Engineering a nanobody against a RelE/ParE family toxin

The target was a type II toxin-antitoxin system RelE/ParE family toxin from a Chloroflexota bacterium.

Target sequence: MPTQVDSSEAFDKESRRLNRRFPSLEAEIDRLTTQLEQDARPGVKLAGIGYEAYKVRLPNRSARRGKSGGFRVIYQEKSGRLVLLLLLYSKTERADIPNDVIIRVIEEFG

Starting nanobody, numbered sequentially like the target: QVQLQESGGGLVQAGGSLRLSCAASGNLRNILFMGWYRQAPGKEREFVAAIINETVTVYADSVKGRFTISRDNAKNTVYLQMNSLKPEDTAVYYCASSDGDYWGQGTQVTVSS

Modelled complex:
């Protein structure tokens, strides 16, 4: 049985916002969803946070060459057959979301 | 690099309200994460609230329903509206951002019973 992939309200809200600027994002999310349904777990597992969650990078194929970074998705494996897309954001060069904040996102939306 | 200045602290009775401000000197539009932390005497600094991507807000359980974080990009400012304050909210409140490990001097909030 393939893994079911759902999304949080936080993910959906940001997806709608970012897709208006970057229409290729929908296709990248679809590719990620297909990988998850096939039991792949792309990206890096987040250590030390007490949840089975991953951070994965999606390319920004809508951006002009060399002008924008990619996107990051935080997703959580709720069970061996259920994955929740928790958070979507555009990654800047400077810094990323701290782990303690990711924990709060999981607790609020997970 | 964003520089941060907290303000708005003070003394308030239990049940009262305060609004904290965090003025940023850099370009706030490029900031992925803005958050508030607090530290009471003899305790470790703890997370209070954060705003991510201008649209996603998260709160510590102890402040949910009482505190609201928001941001105003035109003023380069993040706010923490604190309602229904309790003595256990007494602490120094610090603003932080993902644009660096900068913490301001903090602003004291004291809630008397």
């Amino acid at each position: 049985m393939p893994t079911q992939v759902d999304s949080s309200e936080a993910f959906d809200k940001e997806s709608r916002r970012l897709n208006r600027r970057f229409p290729s994002l929908e296709a990248e999310i679809d590719r990620l969803t297909t990988q998850l349904e096939q039991d792949a777990r792309p990206g890096v597992k987040l250590a030390g946070i007490g949840y089975e969650a991953y951070k994965v990078r999606l390319p920004n194929r809508s951006a002009r060459r060399g002008k924008s970074g990619g996107f990051r998705v935080i997703y959580q494996e709720k069970s061996g057959r259920l994955v929740l897309l928790l958070l979507l954001y555009s990654k800047t060069e400077r810094a990323d979301i701290p782990n303690d904040v990711i924990i709060r996102v999981i607790e609020e939306f997970g | 690099q964003v520089q941060l200045q907290e303000s708005g602290g003070g003394l308030v009775q239990a049940g009262g309200s305060l609004r904290l401000s965090c003025a940023a000197s850099g370009n706030l539009r490029n900031i992925l994460f803005m958050g508030w932390y607090r530290q009471a005497p003899g305790k470790e600094r703890e997370f209070v609230a954060a705003i991510i991507n201008e649209t996603v807000t998260v709160y510590a359980d102890s402040v949910k329903g009482r505190f609201t974080i928001s941001r105003d990009n035109a003023k380069n400012t993040v706010y923490l509206q604190m309602n229904s304050l309790k003595p256990e909210d007494t602490a120094v409140y610090y603003c932080a951002s993902s644009d660096g490990d900068y913490w301001g001097q903090g602003t004291q909030v004291t809630v008397s019973s």

All structures and effects on binding were computed predictions, not measurements.

The first variant carried T55D in the binder's CDR2, where threonine had rested against target K13 and hydrogen-bonded to E14. The verdict was a predicted gain in binding, and this became the parent sequence. D55 formed a salt bridge with target R17, while binder V56 lost contact with target L87. A negative charge probably suited the basic side chains on this helix.

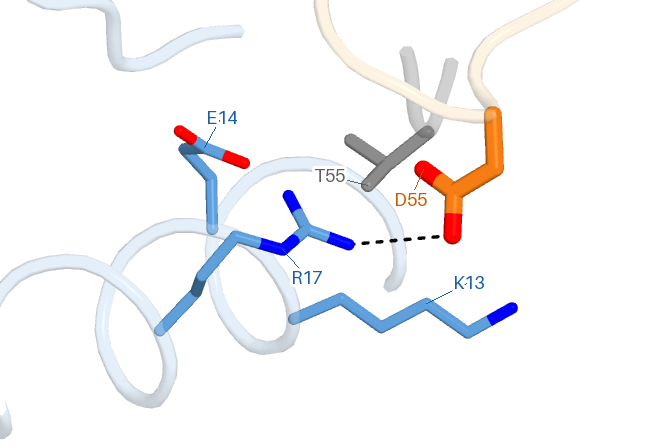
T55D near target K13, E14 and R17, with the old side chain gray, the new one orange and target residues blue. Each close-up shows one of several predicted models, with close polar atoms joined by dashes; the text goes by what most predictions agree on, which may be fewer bonds.

N53L replaced a CDR2 asparagine that touched target E14 and hydrogen-bonded to the backbone of L88. The change hurt predicted binding and was dropped. Leucine lay against target Y89, but its side chain could form no hydrogen bond, and the nonpolar contact apparently did not compensate.

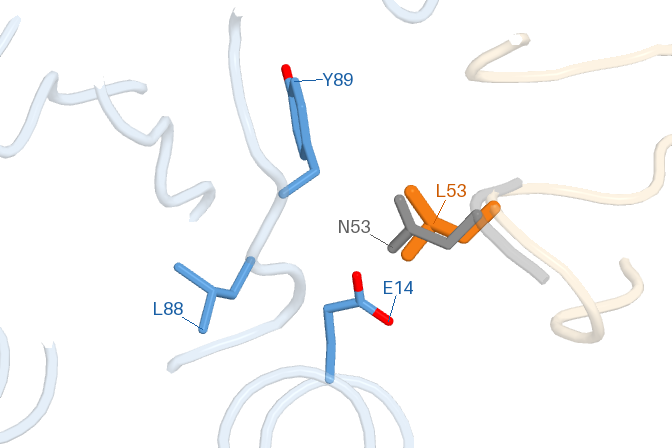
N53L near target E14, L88 and Y89.

L32V in CDR1 came with L56 in place of valine (V56L) in CDR2. Binder L32 had contacted target Y89 and I97, and V56 had contacted A10 and F109. In modelled binding the pair was superior to the parent sequence, and both changes were kept. Each position retained its partners, and binder E54 gained a salt bridge with target R17. The resized side chains may have fitted better, though neither was tested alone.

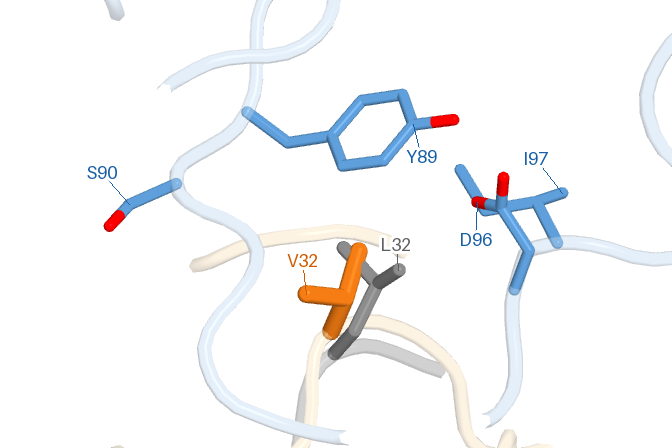
L32V near target Y89, S90, D96 and I97.

Y59K and S98F altered a CDR2 tyrosine that grazed target R104 and a CDR3 serine that sat against target A95. With these changes, the binder was expected to grip far more loosely, so neither was kept. K59 remained peripheral, while F98 met target P98 instead of A95. The ring may have been too bulky, although Y59K could also have contributed.

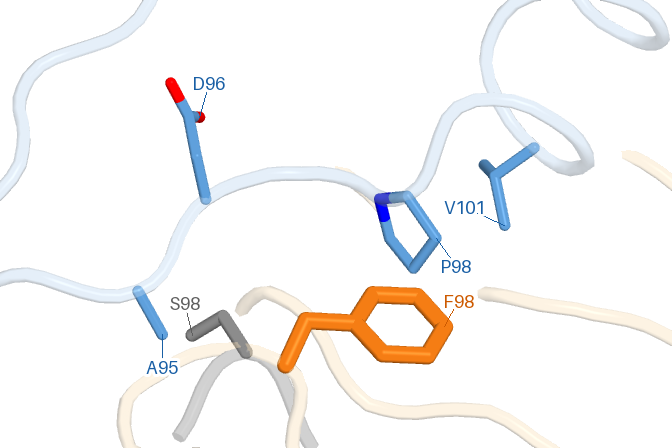
S98F near target A95, D96, P98 and V101.

The next variant combined V32I, D55V and, in CDR3, G100L. Binder V32 had touched target Y89 and I97, D55 by now paired with K13, and G100 had only brushed A95. The computed verdict was a large loss, and the parent sequence stood. I32 added target A95 and L100 reached P98, but the K13 salt bridge disappeared, as did the contact between binder E54 and target R17. Losing these helix contacts plausibly outweighed the added packing.

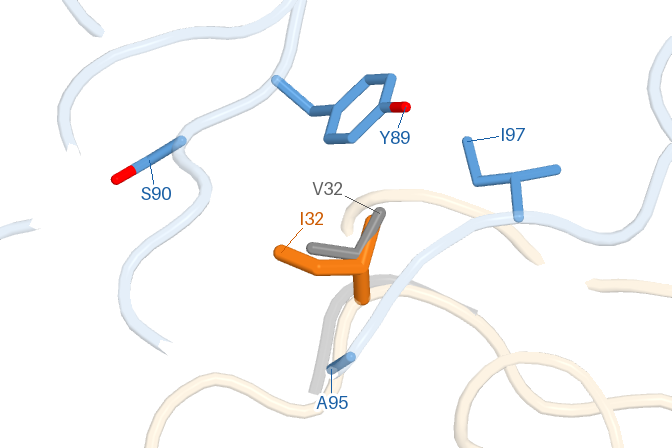
V32I near target Y89, S90, A95 and I97.

N30R, I52F and D55W were made together. Binder N30, in CDR1, had skirted target T92 and E93, while in CDR2 I52 had touched V101 and D55 had paired with K13. The combination badly hurt predicted binding and was discarded. R30 formed a salt bridge with target E14 but sat near the like-charged R17. F52 met target I97, and W55 lay against A10 and K13 with a hydrogen bond to E14. Charge repulsion and the missing aspartate were both possible causes.

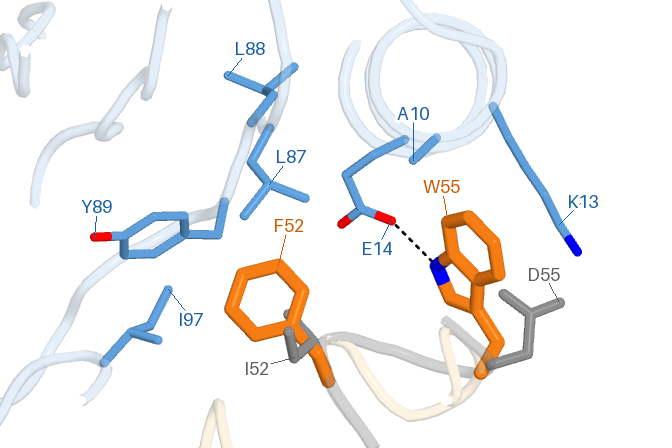
I52F and D55W near target A10, K13, E14, Y89 and I97.

N53E and D99F replaced the asparagine bonded to target L88 and a CDR3 aspartate that scarcely reached target A95. This variant was predicted to be far inferior to the parent sequence and was set aside. The nanobody docked differently, with E53 bonding to target K13 and the A10 backbone, and F99 lying against L87, Y89 and I97. These contacts probably reflected a poorer alternative arrangement.

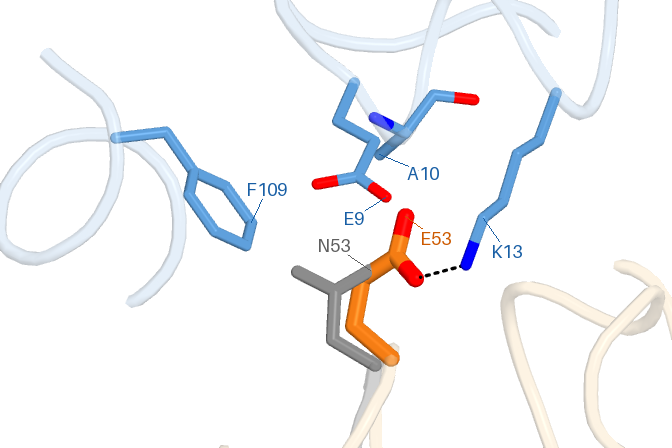
N53E near target E9, A10, K13 and F109, with the old binder laid onto the new pose.

S98Y alone replaced the serine that rested on target A95. Once it was made, the modelled grip was far looser, and serine was retained. Y98 contacted target D96, leaving A95 to binder D99. Together with the S98F variant, this suggested that position 98 accommodated aromatic rings poorly.

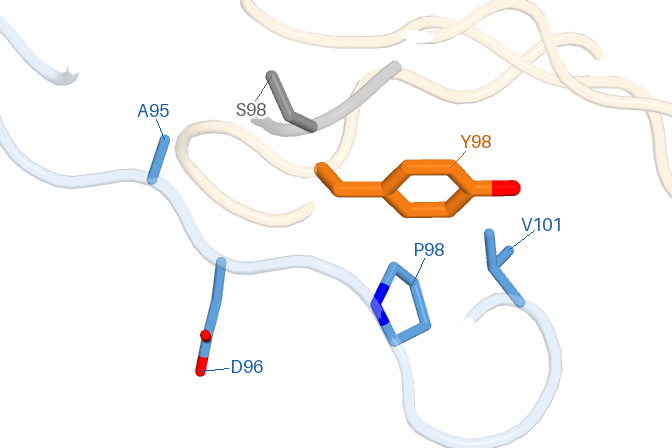
S98Y near target A95, D96, P98 and V101.

V32I, N53L and D55T altered the binder's contacts with target Y89 and I97, the L88 backbone, and K13, respectively. The verdict was a large predicted loss, and none was kept. I32 spread onto target A95 and D96, but L53 and T55 made only glancing contacts, and binder E54 left target R17. Extra packing seemed a poor exchange for a hydrogen bond and a salt bridge.

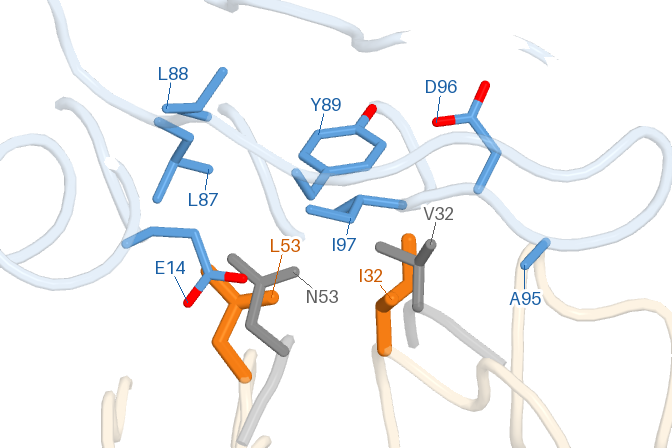
V32I and N53L near target E14, L88, Y89, A95, D96 and I97.

Another variant joined F33M in CDR1 with N53H and L56I. Binder F33 had touched target P98 and V101, N53 had bonded to L88, and L56 had touched A10 and F109. The set greatly weakened computed binding and was dropped. M33 kept the same partners, H53 bonded to the target backbone at S90 instead of L88, and I56 traded A10 for E14. Binder D55 also ended up near the like-charged target E14, so an unfavorably shifted CDR2 may have been responsible.

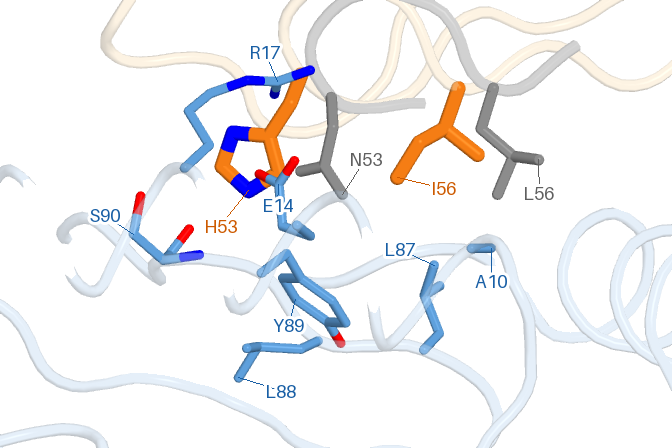
N53H and L56I near target A10, E14, L88, Y89 and S90.

I52V, N53L and D99N replaced residues that had, respectively, touched target V101, bonded to L88 and brushed A95. In predicted binding the variant was inferior to the parent sequence, which was retained. V52 and N99 hardly reached the target, and L53 again lay on target Y89. The outcome resembled that of N53L alone, consistent with loss of the same hydrogen bond.

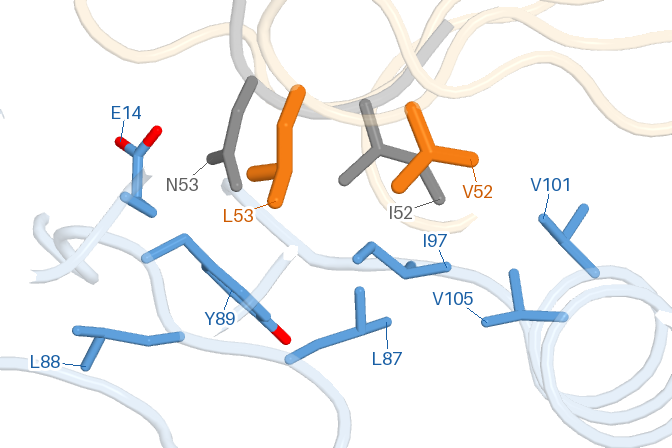
N53L and I52V near target E14, L88, Y89, I97 and V101.

V32I, I52L and N53D were conservative changes at positions facing target Y89 and I97, V101, and the L88 backbone. With all three made, the binder was expected to hold far more loosely, and they were discarded. No reliable pose emerged, so contacts could not explain the result.

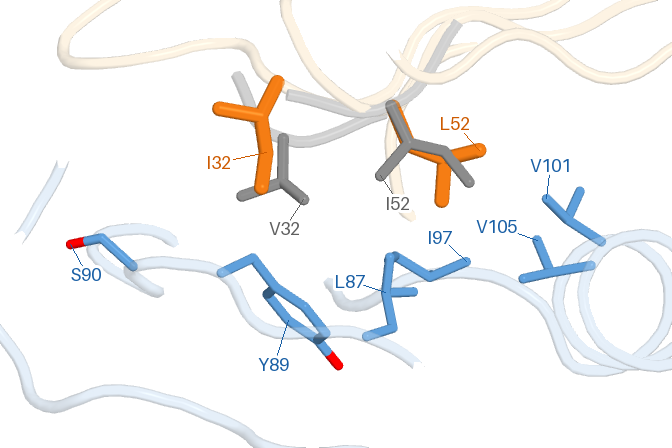
V32I and I52L, laid onto the earlier design's pose, near target Y89, I97, V101 and V105.

V32L, N53W and D99Y enlarged residues that had contacted target Y89 and I97, bonded to L88 and grazed A95, respectively. The computed verdict was a large loss, leaving the parent sequence in place. The binder adopted a different pose, with L32 on target P98, W53 against Y89, R94 and I97 and bonded to the A95 backbone, and Y99 just reaching D100. The added bulk may not have fitted the original arrangement.

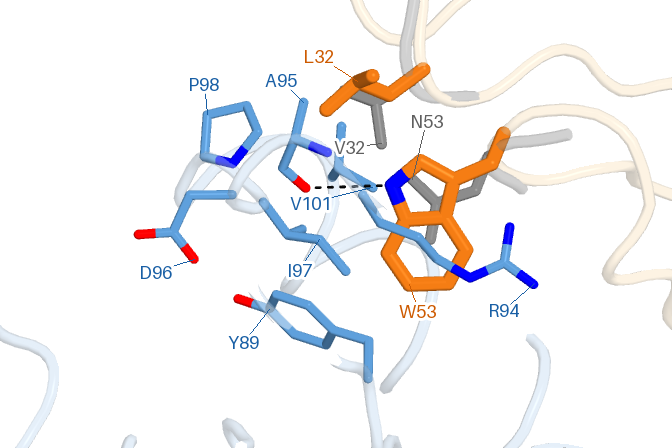
N53W and V32L near target Y89, R94, A95, I97 and P98, with the old binder laid onto the new pose.

N30D, F33W and D99N came next. Binder F33 had rested on target P98 and V101, whereas N30 had only skimmed T92 and E93, and D99 had skimmed A95. The changes helped predicted binding, and all entered the parent sequence. The backbone of D30 hydrogen-bonded to target T92, W33 added I97 to its partners, and N99 made a backbone-to-backbone hydrogen bond with D96. A broader ring and closer pairing with this target loop probably helped, though no single change could be credited.

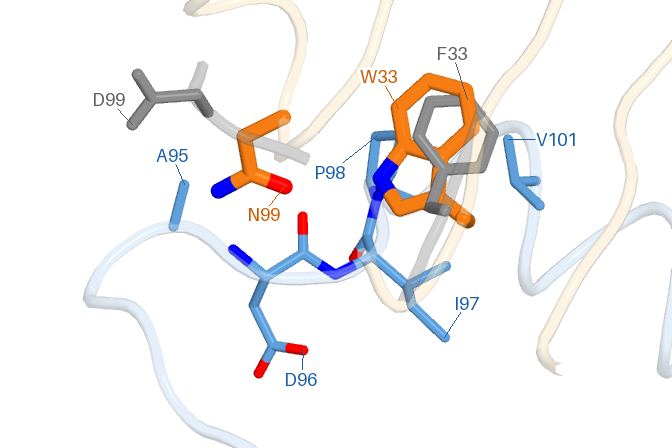
F33W and D99N near target A95, D96, I97, P98 and V101.

L28I and R29D in CDR1, together with G100L, altered positions that had no persistent target contact. In modelled binding the variant was on par with the parent sequence and was not adopted. I28 stayed clear of the target, D29 grazed target T92, and L100 touched P98. Binder D30 and S98 also engaged target R94, but these additions brought no evident benefit.

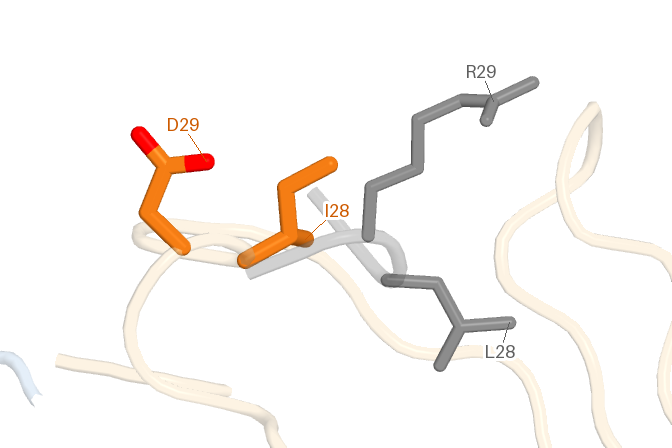
R29D and L28I, with the old binder laid onto the new pose and no target residue near enough to draw.

G100L was then made alone, at a glycine with no stable target partner. The binder was predicted to grip about as tightly as before, and glycine stayed. L100 again touched target P98, apparently to little effect. This tolerance suggested that the earlier loss with V32I, D55V and G100L arose from the other changes, although the parent sequence had differed.

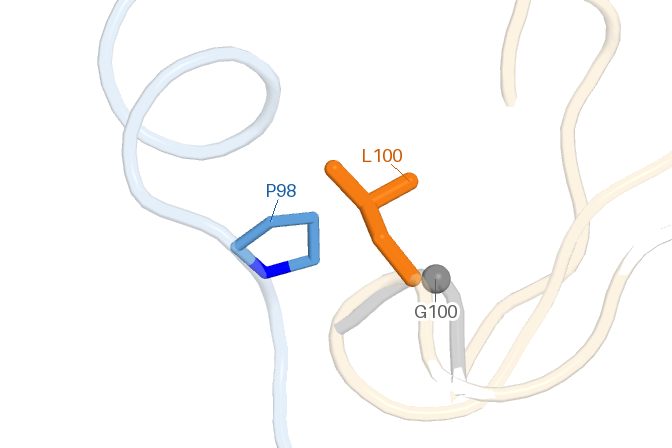
G100L near target P98.

The best design carried N30D, L32V, F33W, T55D, V56L and D99N. It was predicted to bind far better than the starting nanobody, with a confidently modelled interface.

Final sequence: QVQLQESGGGLVQAGGSLRLSCAASGNLRDIVWMGWYRQAPGKEREFVAAIINEDLTVYADSVKGRFTISRDNAKNTVYLQMNSLKPEDTAVYYCASSNGDYWGQGTQVTVSS

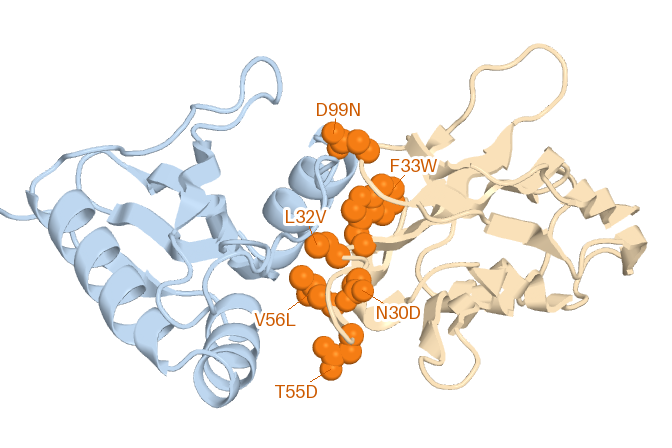
The final complex, with the target pale blue, the binder pale orange and side chains that differ from the start as orange spheres.

Overall, the predictions favored a binder with hydrophobic contacts flanked by specific polar ones. Binder V32, W33 and I52 covered target Y89, I97, P98 and V101, while L56 met A10 and F109. Asparagine was preferred at binder position 53, where it bonded to the target L88 backbone, and acidic residues at 54 and 55 faced target R17 and K13. Binder D30 and N99 held the target loop through their backbones, so their side-chain requirements were less clear. The unchanged framework also took part, with Y37 bonding to target D100, F47 lying on V101 and R104, and D61 and K64 pairing with R104 and E108. The predictions argued against replacing N53 or placing an aromatic ring at binder position 98 and, less directly, against removing the charge at 55 or bringing like charges near target E14 and R17.